Interviewer: The target is a DUF7709 domain-containing protein from Dothideomycetes, possibly just one domain of it: MEAPQTNNAGDKLAALNSAAMGTTMPVVTLPDGQKVQTGTVGALIIHISHYDELLSLPNPNAQRKSELESMMAASLPVLRKANIFTLFTPQEWIQGSSPGRRYVGELALQLQ

The starting design is an 85-residue minibinder: MPSEEERREEMIYFIFIIMSAFIAILLFSDGGGFRIEEIERRFKKFMKMYIEMLEDELSPEELEEIKEQINSAWEYILEMIRESR

This is the structural model for those sequences.
Amino acid sequence: MEAPQTNNAGDKLAALNSAAMGTTMPVVTLPDGQKVQTGTVGALIIHISHYDELLSLPNPNAQRKSELESMMAASLPVLRKANIFTLFTPQEWIQGSSPGRRYVGELALQLQ
Amino acid sequence: MPSEEERREEMIYFIFIIMSAFIAILLFSDGGGFRIEEIERRFKKFMKMYIEMLEDELSPEELEEIKEQINSAWEYILEMIRESR
Repeated sequence: MEAPQTNNAGDKLAALNSAAMGTTMPVVTLPDGQKVQTGTVGALIIHISHYDELLSLPNPNAQRKSELESMMAASLPVLRKANIFTLFTPQEWIQGSSPGRRYVGELALQLQ
Repeated sequence: MPSEEERREEMIYFIFIIMSAFIAILLFSDGGGFRIEEIERRFKKFMKMYIEMLEDELSPEELEEIKEQINSAWEYILEMIRESR
């Protein structure tokens, strides 16, 4: 059953991503020959959201925190190959109130 | 001359780049401290840089298709941003 349209930008972005890449999340070959799983970028929004929700709790589960950090870190090579840090710099990822976005930005600075 | 399969893979790669940019824009659209006009300016600069980097690797027809998809996708993401506000 299809849910009614809401103001949830994440749902619309997921639909756009699926439509643009077909019904499967294909492996994309970059110009240098490396292969990347395209679902990794879409999953980043979800992982950041879950990380932010987890850290809003008074005593976040440390294992789950580490698992989410690993999943966000898996996106870094894809983001760099797509030149996303020329769109918003790592320092701009760090700004604001999202711990997950900050974590990604901090990792991007380490890989400079 | 690249094969038809190689050209299809290059088109899928460029669509992936566009989608990656849209995901980043959505992450920054509600809490990044940027006005929508600044985000649009950055997106257009990012896309222009990408088109220029790849002009020698794609046919004019493939470049035009990518430009049309970029325009359509930008219109779609603007609609999503307007509906989320």

Where do they meet?

Designer: The binder's first helix lies along a largely nonpolar, mostly helical surface that includes target V41, I45, V78, I84, L87, F88 and W93, with E92 and R101 at one end. The following loop and second helix also touch it. Every structure and outcome here is computed, not measured.

Interviewer: Does S20Y with L26M impair binding?

Designer: No, predicted binding stays about the same. In the first helix, Y20 keeps serine's contact with target I84 and adds A82, while M26 newly reaches target I45. The pose shifts, and the extra contacts bring no clear gain, so the starting design remains the running best.

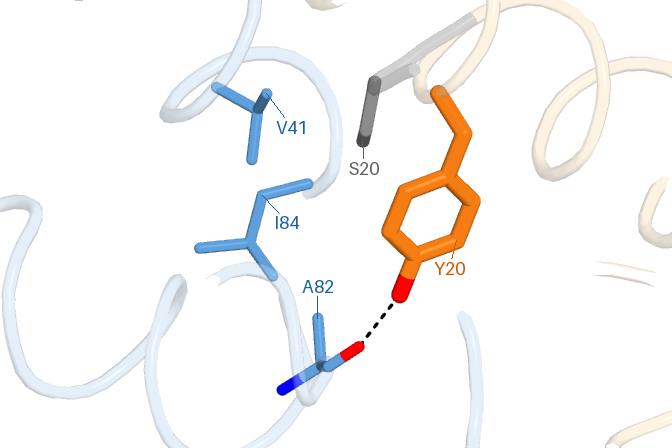
S20Y beside target V41, A82 and I84, with the old side chain gray, the new one orange and target residues blue. These views use one predicted model apiece and draw its polar contacts as dashes; some don't hold up in repeat predictions, and the text doesn't count them.

Interviewer: Explain what F28D with S84N does to binding.

Designer: It severely impairs predicted binding, leaving no reliable pose. Binder F28, in the first helix, sits against target F88, E92, W93 and R101, whereas S84, in the third, makes no lasting contact. I suspect the aspartate, which removes a large nonpolar surface and puts negative charge near target E92.

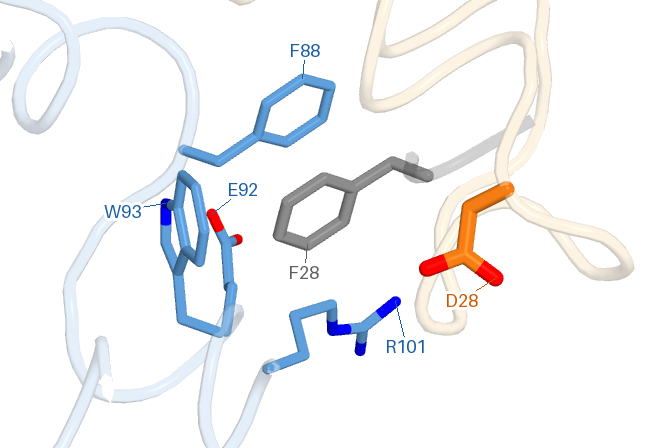
F28D overlaid on the earlier pose, with target F88, E92, W93 and R101.

Interviewer: Does L26R with F28D tend to improve or spoil binding?

Designer: It spoils it badly in the prediction, and the binder again cannot be placed with confidence. Its L26 has no stable target contact to lose. Seeing F28D fail with different partners strengthens the suspicion, though it is never tested alone.

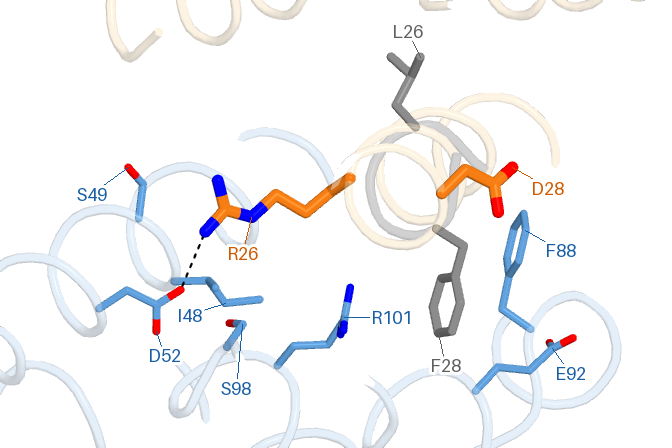
F28D and L26R, with target residues including I48, F88, E92 and R101.

Interviewer: Rate E9D with I17N as a modification.

Designer: Harmful, most likely. Both lie in the first helix. Position 9 only brushes target T29 either way, but I17 rests on target A82, and N17 merely grazes K81 and A82. The pose moves, and binder M19 loses target L16. Replacing a nonpolar contact with a polar amide plausibly explains the predicted drop.

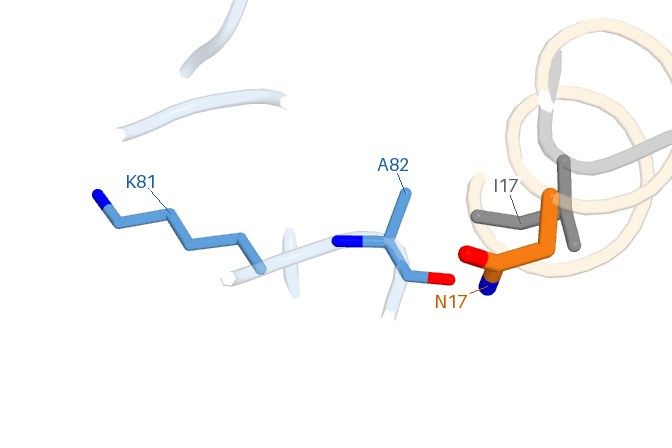
I17N near target K81 and A82.

Interviewer: Does G31P with R42K impair binding?

Designer: Yes, predicted binding is heavily impaired, with no dependable pose. Binder R42, in the second helix, hydrogen-bonds to the backbone of target L87 and forms a salt bridge with E92. Lysine keeps the charge but may not manage both interactions. Proline could also distort the binder's loop, where G31 just grazes target R101.

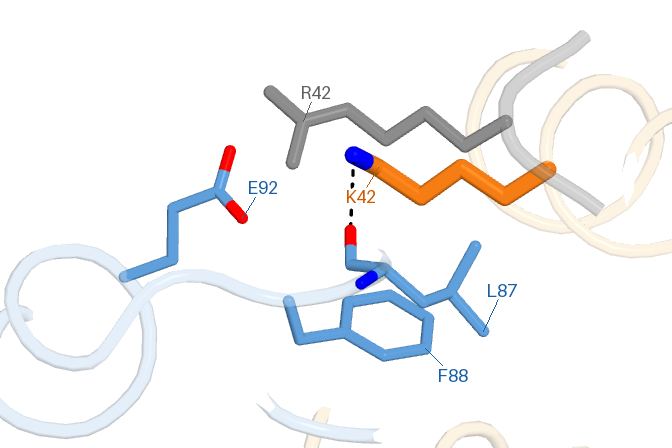
R42K with target L87, F88 and E92.

Interviewer: Explain what Y13F, F16L and E83A do together.

Designer: They leave predicted binding essentially unchanged. In the first helix, F13 keeps target L30 but loses P31. Binder L16 retains target T38 and V78, giving up phenylalanine's contacts with V28, V36 and V41. Position 83, in the third helix, stays off the interface, while binder F46 gains target I84. An aromatic ring at 16 seems dispensable, but this mutant is not kept.

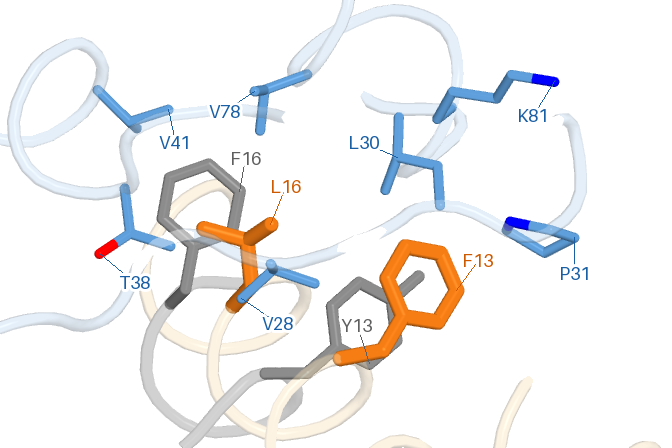
F16L and Y13F, with target residues including V28, L30, P31, T38 and V78.

Interviewer: Would R42N with E83K tend to improve or spoil binding?

Designer: It is predicted to spoil it greatly, and no trustworthy pose emerges. Asparagine is short and neutral, so it cannot replace arginine's salt bridge to target E92. Binder E83 has no steady hold on the target, making R42N the likelier cause, although the charge reversal could matter too.

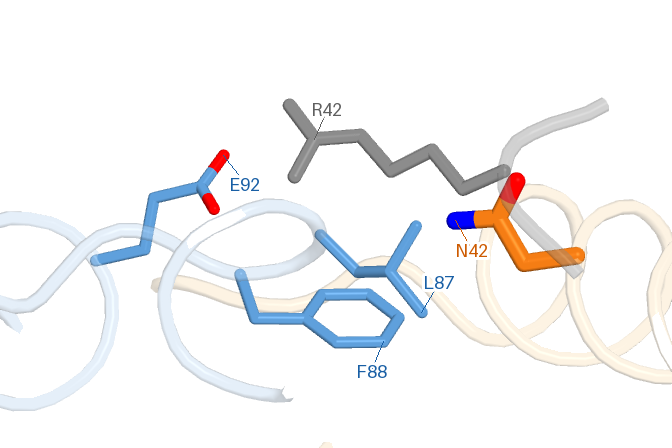
R42N with target L87, F88 and E92.

Interviewer: Rate E9N with F28A.

Designer: Very harmful, most likely, with the modelled pose left uncertain. Binder E9 hardly meets target T29, while alanine at 28 removes the ring lying against target F88 and W93. No charge is added there, so losing nonpolar bulk may be damaging enough.

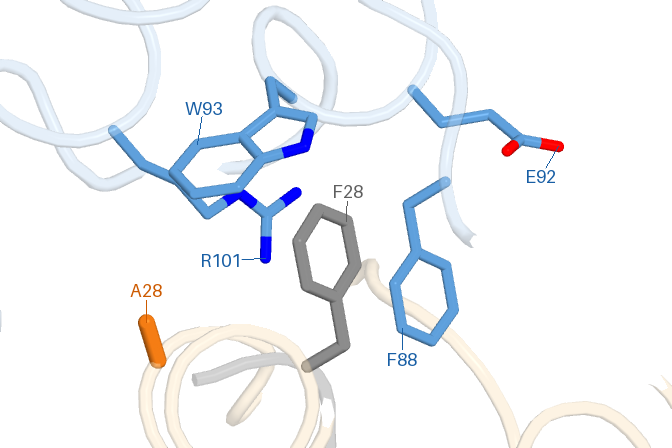
F28A overlaid on the earlier pose, with target F88, E92, W93 and R101.

Interviewer: Does combining F16L, G33R and Y50Q impair binding?

Designer: No, it improves predicted binding and becomes the running best. In the binder's loop, G33 makes no lasting contact, but R33 hydrogen-bonds to the backbone of target E92 and Q95, and also bonds to and lies against Q95's side chain. In the second helix, Y50 only skims target A82 and N83, whereas Q50 hydrogen-bonds to N83. Binder L16 again holds target T38 and V78.

As the pose shifts, binder L27 gains a backbone hydrogen bond to target R101 and binder F46 reaches target I84, while binder M19 loses target L16. The new polar contacts plausibly help, but no substitution can take sole credit.

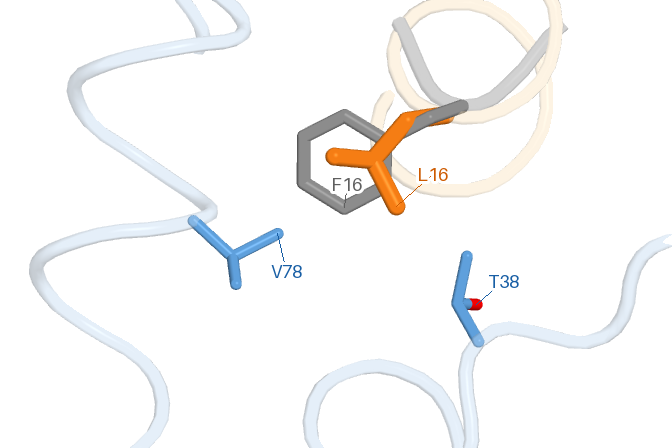
F16L beside target T38 and V78, with the old binder overlaid on the new pose.

Interviewer: Explain what I15M with F28R does to that running best.

Designer: It sharply impairs predicted binding, and no convincing pose remains. Binder I15, in the first helix, has no regular target contact. Arginine at 28 is large, but its charged tip probably suits target F88 and W93 poorly compared with a nonpolar side chain.

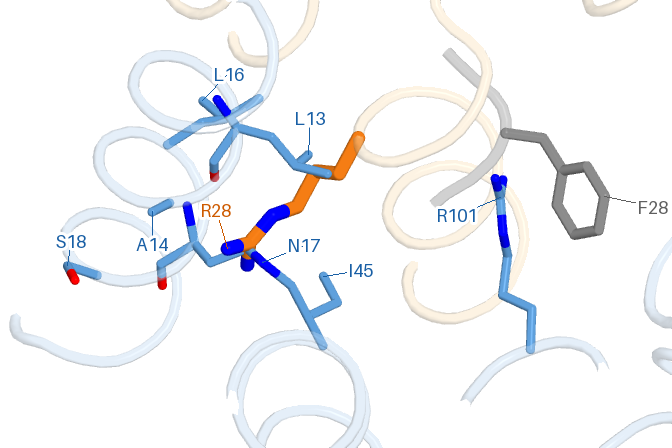
F28R overlaid on the earlier pose, with target residues including L16, N17, I45 and R101.

Interviewer: Does D30Y with S84L tend to improve or spoil binding?

Designer: It seems to do neither in the prediction. In the loop, D30 lightly touches target R101, while Y30 makes no steady contact, and neither residue at binder position 84 does. The pose shifts, costing binder L27 its bond to target R101 and binder R33 its bonds to the target's backbone. The contacts don't explain why that costs so little. The running best stands.

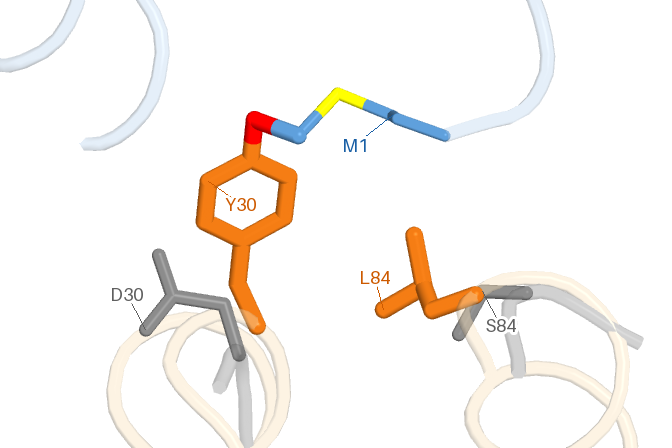
D30Y and S84L with target M1, the old binder overlaid on the new pose.

Interviewer: Rate F22Y, F28Y and R42H together.

Designer: Very harmful, most likely, as no credible pose is predicted. Binder F22, in the first helix, has no firm contact. Tyrosine at 28 adds a polar hydroxyl near target F88 and W93, and histidine at 42 lacks arginine's reach and dependable charge for target L87 and E92. Either could be responsible.

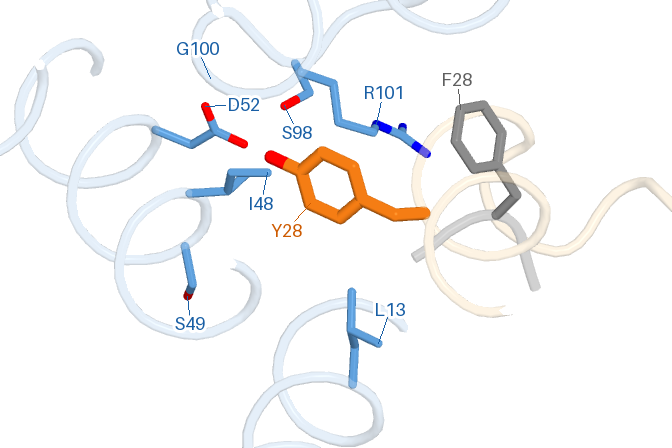
F28Y overlaid on the earlier pose, with target residues including I48, D52, S98 and R101.

Interviewer: Does I12P with F28M impair binding?

Designer: No, predicted binding improves, and this mutant becomes the running best. Binder M28 keeps phenylalanine's contacts with target F88, E92 and W93, suggesting that the position needs nonpolar bulk but not necessarily a ring. Binder P12 meets target V28, where isoleucine has no stable contact. Proline may bend the first helix; the pose does shift, and binder Y13 loses its packing against target K81. The two effects cannot be separated.

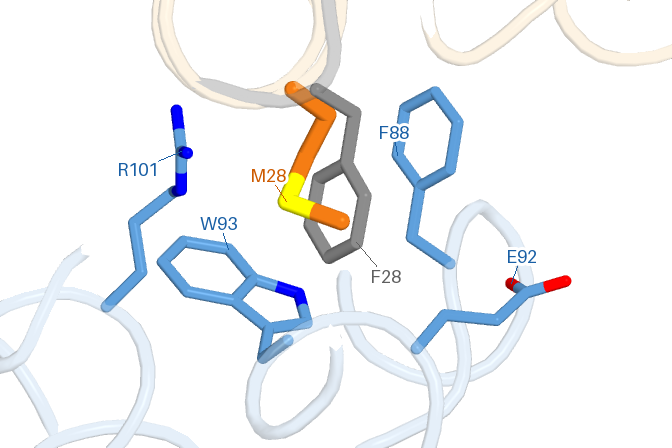
F28M with target F88, E92, W93 and R101, the old binder overlaid on the new pose.

Interviewer: Explain what A24V, L27M and K45R do.

Designer: They leave predicted binding about unchanged. In the first helix, V24 settles against target F88, which alanine only grazes. Binder L27 contacts target L44, I45, I48 and W93 and bonds to R101, whereas M27 lies against F88, E92 and W93. Binder position 45, in the second helix, stays uninvolved. In the shifted pose, binder R33 gains target G96, but binder L16 and M28 lose target V78 and E92, respectively. Gains and losses may cancel, and nothing is carried forward.

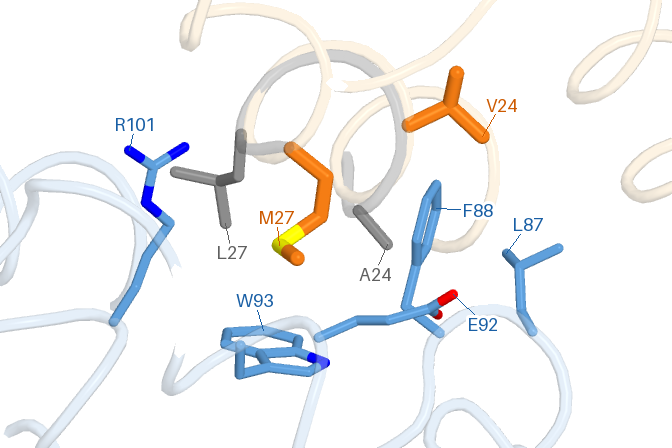
L27M and A24V with target L87, F88, E92, W93 and R101, the old binder overlaid on the new pose.

Interviewer: Would R35S with M80I tend to improve or spoil binding?

Designer: Apparently neither, by the prediction. Binder positions 35, in the loop, and 80, in the third helix, make no lasting target contact before or after. The pose moves, bringing binder L16 to target V28 and binder Y76 to target A15, without displacing the running best.

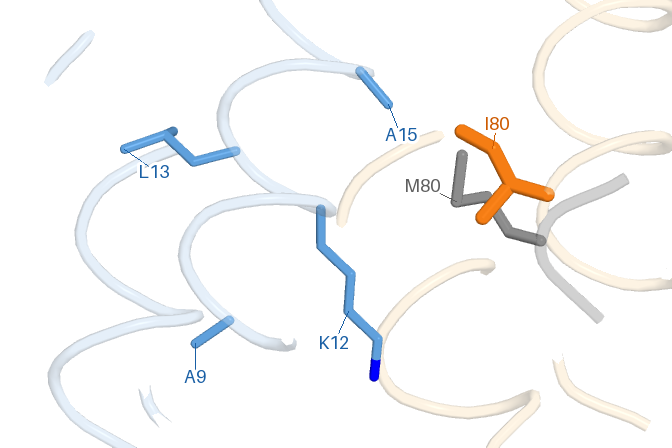
M80I with target A9, K12, L13 and A15.

Interviewer: Rate F22I with E83A.

Designer: Beneficial, most likely, and the new running best. Binder F22 skims target N17, I22 skims target A20, and position 83 remains off the interface. The pose shifts so that binder R33 no longer sits close to target R101, while binder F34 loses target E92. Easing repulsion between the arginines may contribute to the predicted gain, but the substituted residues' own contacts don't explain it.

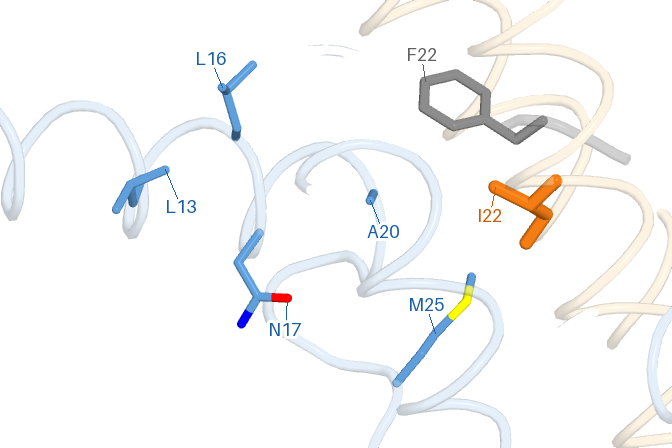
F22I with target L13, L16, N17, A20 and M25.

Interviewer: Which design is best overall?

Designer: That mutant, carrying I12P, F16L, F22I, F28M, G33R, Y50Q and E83A. It is predicted to bind far better than the start, with a confidently modelled interface: MPSEEERREEMPYFILIIMSAIIAILLMSDGGRFRIEEIERRFKKFMKMQIEMLEDELSPEELEEIKEQINSAWEYILEMIRASR

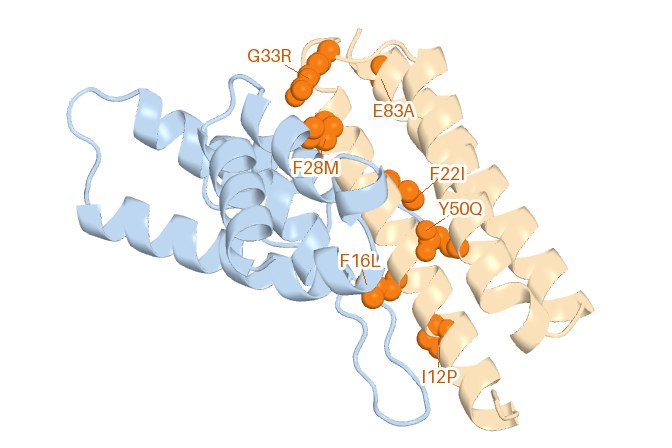
The final complex, with the target pale blue, the binder pale orange and side chains that differ from the start as orange spheres.

Interviewer: What does this target want from a binder?

Designer: The predictions favor a nonpolar first-helix face: binder I17 on target A82, I23 on V41 and I45, L27 on L44, I48 and W93, and methionine or phenylalanine at 28 on F88 and W93. Leucine suffices at 16, and binder I25, F34 and F46 cover target L87 and F88.

Around that face, they favor binder R42 joining target L87's backbone and E92, R33 bonding to target E92 and Q95, and Q50 bonding to target N83.

They disfavor small, charged or hydroxyl-bearing residues at binder position 28, replacing R42, and asparagine at 17, although those substitutions always come with others. Extra contacts alone do not ensure better predicted binding.